Point changes in a nanobody against Glutaredoxin-C11

The target is Glutaredoxin-C11 from flowering plants: MERIRDLSSKKAAVIFTKSSCCMCHSIKTLFYELGASPAIHELDKDPEGREMERALRALGSSNPAVPAVFVGGRYIGSAKDIISFHVDGSLKQMLKDAKAIWL

The starting binder is a 121-residue nanobody: EVQLVESGGGTVQPGGSLRLSCEVSGTSILYITTGWDRQAPGKQRELVATISGAGGIDYADSVKGRFAISRDKDKNTVYLEMNNLKPEDTAVYYCDVIDPGYGPGYETHSWGQGTQVTVSS

Structure prediction before any mutation:
């Protein structure tokens, strides 16, 4: 629990991923295209990764555990949520508000 | 501090319609899951409908097809349109917020004061 908070609070944008996750790759690419440099944390390379994965899955009752996206230290969702925010312009504004981008 | 103000309750005949409003302050509805619960006298509170920050919607089976949840991002307000109301829909309706906050262990849950809906002939 505390490890997720420690990692998610270190940067303006943080994405928890797994190496084999296709949607994680798409979400990372989207953030780079928006001009953000998110911190990427791969759960499958972390000794506590399984426990963190369980905790992340519990946050959004219907969301998969990854990708888990934090902006300004706040959990904002998984892949479907991020795409929805992107389509209506909310994601870019969230990133600006958290100073993850400077447009 | 999240604050929730419900309005739009009242008394209607069976088959009637009402629209409830929940104004949210202290946070953006984009960061939280907002929903409606109801509690009839002598019964347990039950979830009616939810809308997530990203716009994902869920309904209880008992209201599916009759109720519609929606929101206005500019007014930071969530609505519940209740159509074809039945006497069993009589309850106090509460706006409710689940905020995942800073992640696991930091979730919060808030409720408004409630608004009465009465369906009677």
């Amino acid at each position: 629990m505390e490890r997720i908070r420690d990692l998610s609070s270190k940067k303006a944008a943080v994405i928890f991923t797994k190496s084999s996750c296709c949607m994680c790759h798409s979400i990372k690419t989207l953030f780079y295209e928006l001009g953000a440099s998110p911190a990427i944390h791969e759960l499958d390379k972390d000794p506590e990764g399984r426990e963190m994965e369980r905790a992340l899955r519990a946050l959004g009752s219907s969301n998969p555990a990854v990708p888990a996206v934090f902006v300004g230290g706040r959990y904002i969702g998984s892949a479907k949520d991020i795409i929805s925010f992107h389509v209506d312009g909310s994601l870019k504004q969230m990133l600006k508000d958290a100073k993850a981008i400077w447009l | 501090e999240v604050q929730l103000v419900e309005s739009g309750g009242g008394t209607v005949q069976p088959g009637g319609s009402l629209r409830l409003s929940c104004e949210v302050s202290g946070t953006s509805i984009l960061y939280i899951t907002t929903g409606w619960d109801r509690q009839a006298p002598g019964k347990q509170r039950e979830l009616v409908a939810t809308i997530s920050g990203a716009g994902g919607i869920d309904y209880a089976d008992s209201v599916k097809g009759r109720f519609a949840i929606s929101r206005d991002k500019d007014k930071n307000t969530v609505y519940l349109e209740m159509n074809n109301l039945k006497p069993e829909d009589t309850a106090v309706y509460y706006c409710d917020v689940i905020d995942p906050g800073y992640g696991p262990g930091y979730e919060t849950h808030s409720w408004g004061q409630g608004t009465q809906v009465t369906v009677s002939s």

Numbering runs sequentially along each chain, without an antibody scheme. All structures and binding effects here are computed rather than measured, and may be mistaken.

The site centres on the target strand R74, Y75 and I76. The binder's CDR3 lies along it and reaches target M1, I4, R5, A55 and L59. On the other side, binder L30 and Y31 in CDR1 and A54 in CDR2 cover a patch around target F85 and M94, while framework K73 forms a salt bridge with target D88.

The first mutant, P100K in CDR3, is predicted to engage the target more strongly than the starting design. The proline rests against target Y75, whereas the lysine lies along target L59 and hydrogen bonds to its backbone. Binder Y102 also trades its packing against target G73 and R74 for a hydrogen bond to R74. Lysine's reach and polar tip plausibly help, and K100 is carried forward.

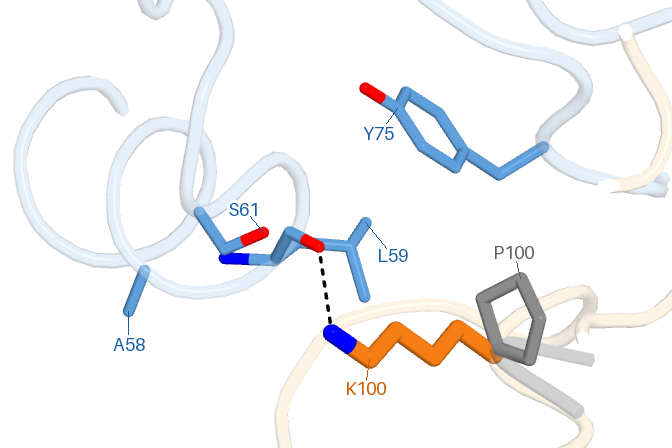
P100K near target A58, L59, S61 and Y75, with the old side chain gray, the new one orange and target residues blue. Throughout, dashed lines are the polar contacts of just the one model drawn; the text follows the consensus of the predictions, so the two can differ.

One would expect E107Y, further along CDR3, to bind more weakly than the best design so far. Both residues touch target L59, so the ring finds no new partner, and binder K100 shifts its hydrogen bond from the L59 backbone to target S61. Losing the negative charge may matter.

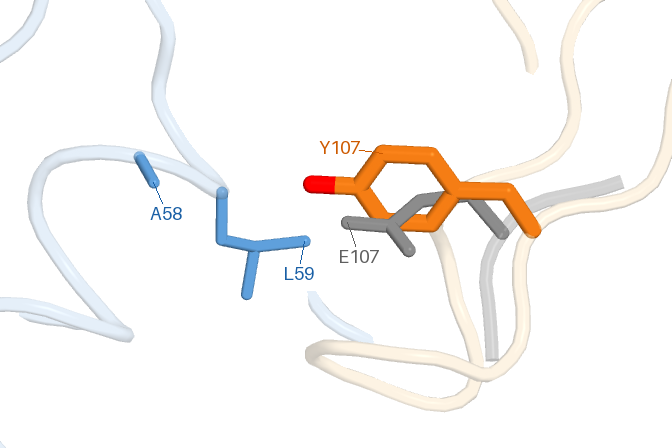
E107Y beside target A58 and L59.

The model suggests that P104D hinders recognition of the target. The CDR3 proline sits among target M1, I4, A55 and L59. Aspartate leaves these for a salt bridge with target R5, and binder Y102 loses its hydrogen bond to R74. An ion pair apparently cannot replace that nonpolar packing.

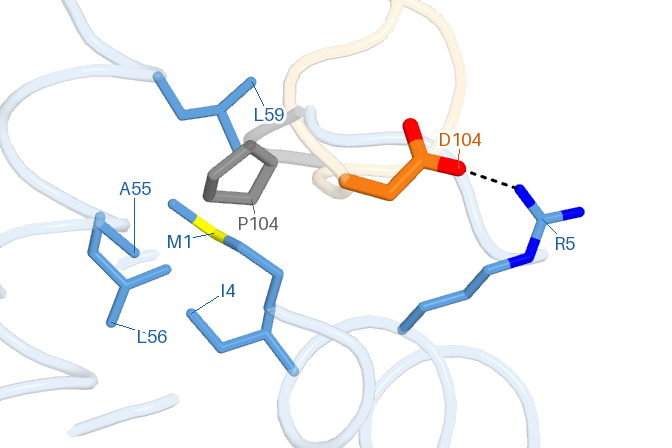
P104D with target M1, I4, R5, A55, L56 and L59.

G101E is a large predicted loss for binding. The glycine pairs its backbone with that of target Y75, and with glutamate there is no reliable bound structure. A long, charged side chain may not fit so close to the strand.

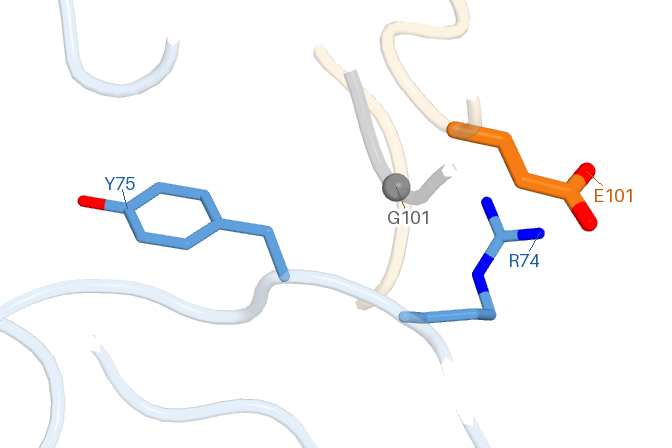
G101E next to target R74 and Y75.

Following G105S, modelled binding is sharply reduced. This CDR3 glycine only grazes target M1, and the mutant cannot be placed with confidence, so contacts don't explain the result. The loop may need a backbone shape that glycine adopts easily.

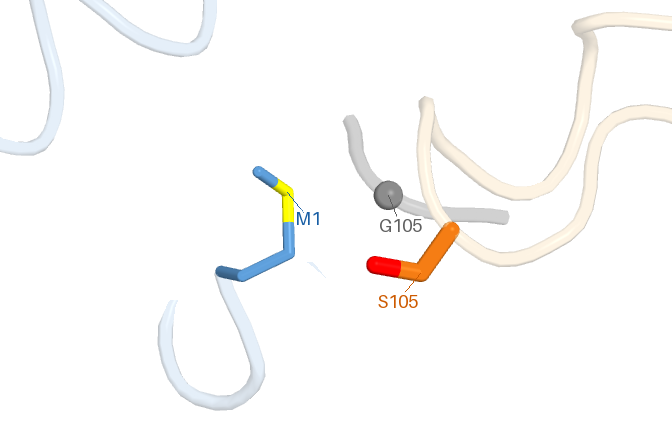
G105S near target M1.

The G101Y mutant is predicted to engage the target far less strongly than the best design so far. No dependable complex emerges. As with glutamate, the added bulk may disrupt the backbone pairing with target Y75.

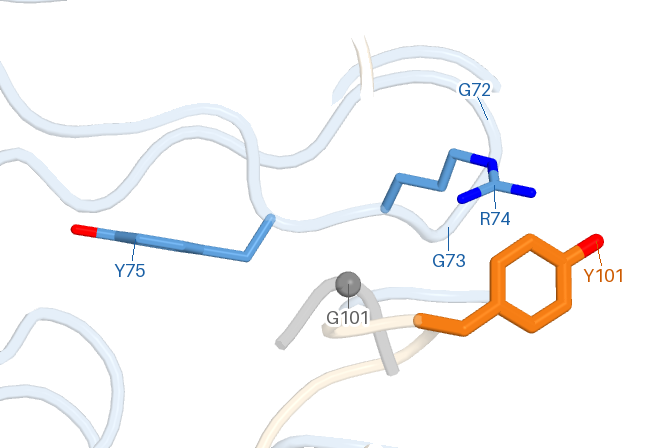
G101Y alongside target G72, G73, R74 and Y75.

One would expect Y31I, in CDR1, to bind much more weakly. The tyrosine spans target R74, I76 and M94, while the isoleucine mutant has no well-defined placement. A shorter, branched side chain probably cannot cover the same surface, however hydrophobic it is.

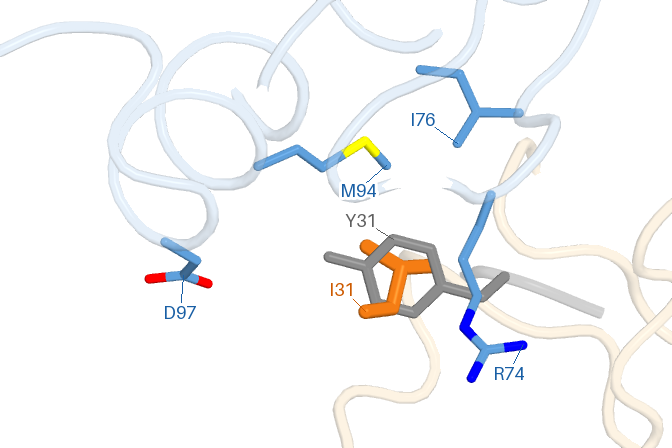
Y31I with target R74, I76, M94 and D97.

The model suggests that A54D, in CDR2, severely hinders recognition. Alanine lies against target D81 and F85. The mutant's position is uncertain, but aspartate here would put a negative charge beside another acid and an aromatic ring, a likely mismatch.

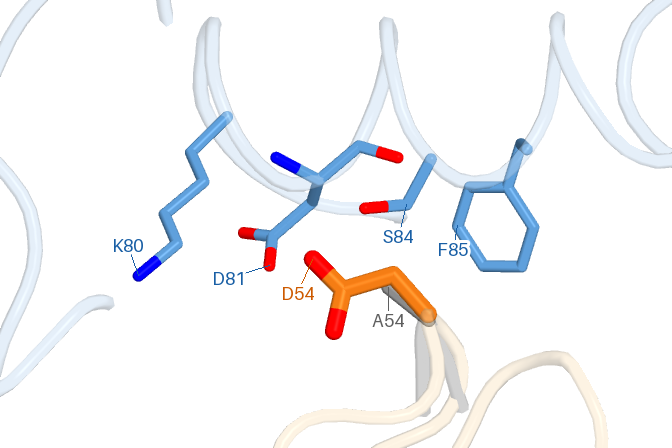
A54D laid onto the earlier design's pose, with target K80, D81, S84 and F85.

K100R is roughly binding-neutral in the prediction. Arginine keeps the packing against target L59 without the backbone hydrogen bond, which suggests that a long, positive side chain matters more than that bond. Lysine stays.

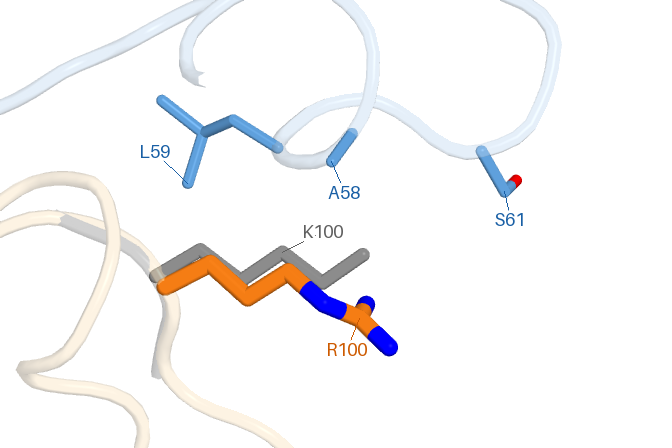
K100R near target A58, L59 and S61.

Following E107Q, computed binding is reduced. Glutamine keeps only a faint contact with target L59, although binder K100 gains a hydrogen bond to S61 and binder Y102 settles against R74. Since glutamine is nearly glutamate's shape and tyrosine also loses ground, the charge looks useful, even without a salt bridge to the target.

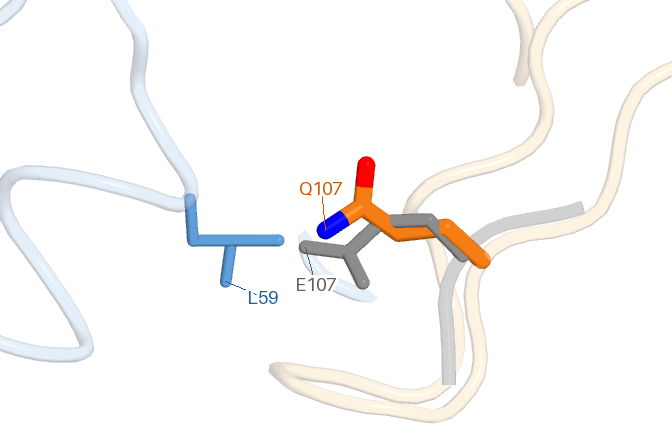
E107Q beside target L59.

The Y106K mutant is predicted to engage the target less strongly than the best design so far. Either side chain at this CDR3 position lies against target R5, but lysine replaces an aromatic partner for the arginine with a like charge, which probably accounts for the drop.

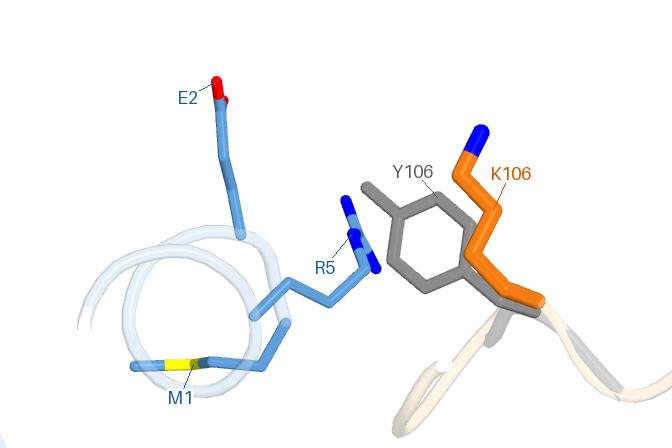
Y106K with target M1, E2 and R5.

One would expect K100W to bind far more weakly. Tryptophan touches target L59 and G60, but the positive charge and the hydrogen bond are gone. Arginine does without that bond too, so the lost charge or the rigid bulk is the likelier cause.

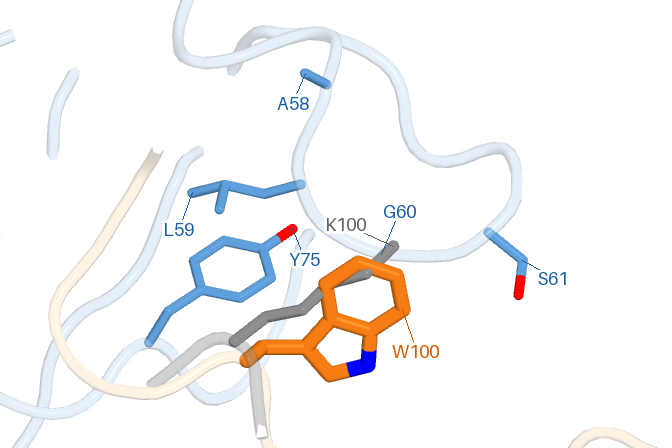
K100W among target A58, L59, G60, S61 and Y75.

The model suggests that D99I greatly hinders recognition. This CDR3 aspartate forms a salt bridge with target R74, which isoleucine cannot do, and the mutant yields no trustworthy complex. The charge pair appears to be an anchor.

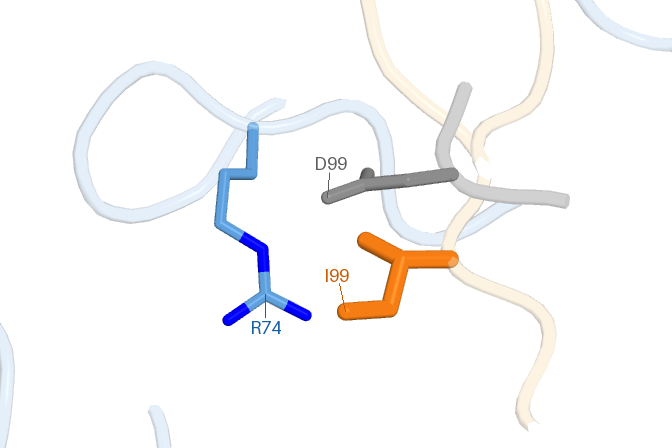
D99I beside target R74.

Y106E is a large predicted loss for binding. Tyrosine leans on target R5, and although glutamate could in principle pair with it, no convincing bound structure results. Taken with lysine, this points to a need for the ring, which neither charge replaces.

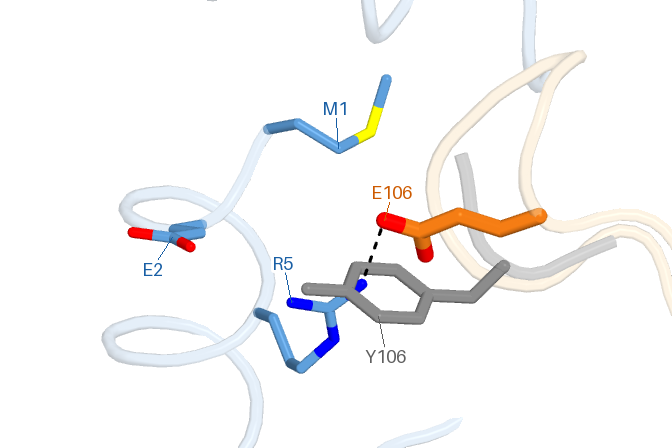
Y106E with target M1, E2 and R5.

Following G101S, predicted binding is greatly enhanced. Serine keeps the backbone pairing with target Y75 and adds both packing and a hydrogen bond with target R74. Elsewhere, binder T27 gains a hydrogen bond to R74 and binder K73 gains one to target S90. Binder Y102 returns from hydrogen bonding with R74 to packing against it, and K100 loses its bond to the L59 backbone. The position seems to have room for a small polar group, though not for glutamate or tyrosine. S101 is carried forward with K100.

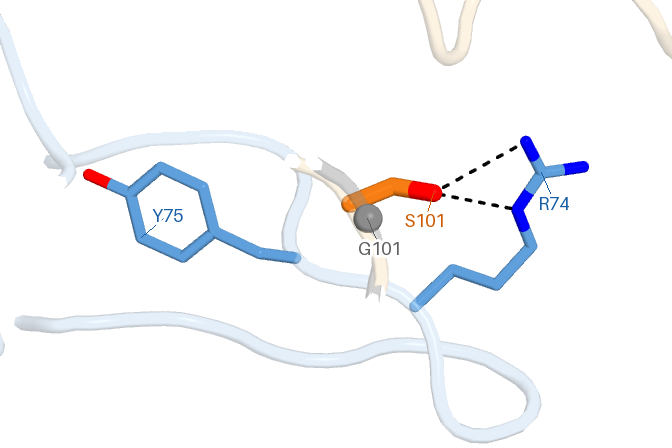
G101S next to target R74 and Y75.

The P104L mutant is predicted to engage the target far less strongly than this new best design. Proline nestles among target M1, I4, A55 and L59, and with leucine the complex is no longer reliably placed. Hydrophobicity alone seems insufficient, and proline's compact shape or its restraint on the loop may be needed.

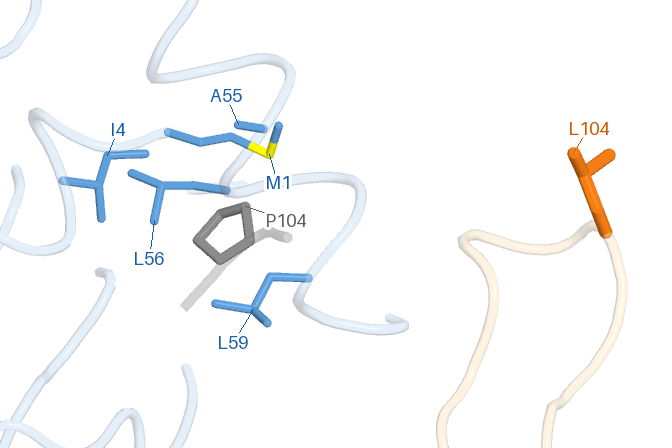
P104L laid onto the earlier design's pose, with target M1, I4, A55, L56 and L59.

One would expect S101W to bind much more weakly than the best design so far. It removes the serine that bonds to target R74, and no clear binding arrangement remains. This fits the idea that large side chains crowd the pairing with target Y75.

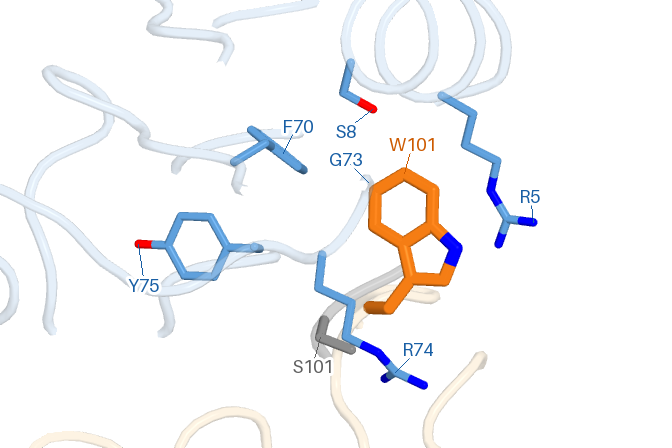
S101W with target R5, S8, F70, G73, R74 and Y75.

The best design overall is P100K/G101S, with a confidently modelled interface and predicted binding far better than at the start: EVQLVESGGGTVQPGGSLRLSCEVSGTSILYITTGWDRQAPGKQRELVATISGAGGIDYADSVKGRFAISRDKDKNTVYLEMNNLKPEDTAVYYCDVIDKSYGPGYETHSWGQGTQVTVSS

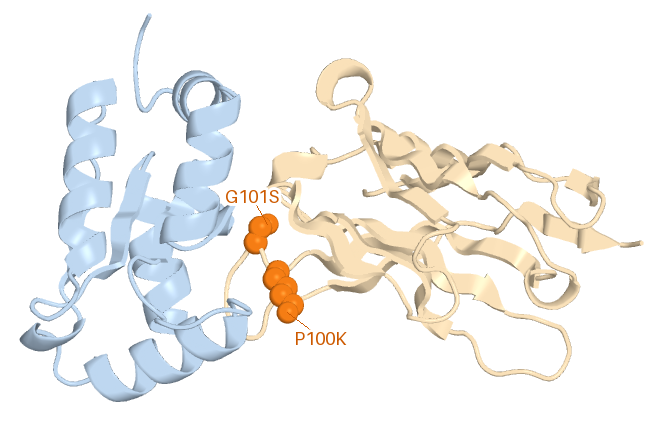
The final complex, with the target pale blue, the binder pale orange and the P100K/G101S side chains as orange spheres.

The predictions favor a binder that surrounds target R74 and pairs with the Y75 backbone. On the binder, that means an acid at 99, an aromatic ring at 31 and a small hydrogen-bonding serine at 101, supported by T27 and Y102. They also favor a long, positive side chain at 100 against target L59, proline at 104 in the nonpolar patch, glycine at 105, tyrosine at 106 against target R5, glutamate at 107 and a small, uncharged residue at 54. Binder L30 and K73 make contacts too, but their importance is untested.

The changes to avoid, by these predictions, are bulk at 101, tryptophan at 100, an acid facing target D81, a charged residue in place of Y106, and swaps that keep hydrophobicity while losing the shape of Y31 or P104.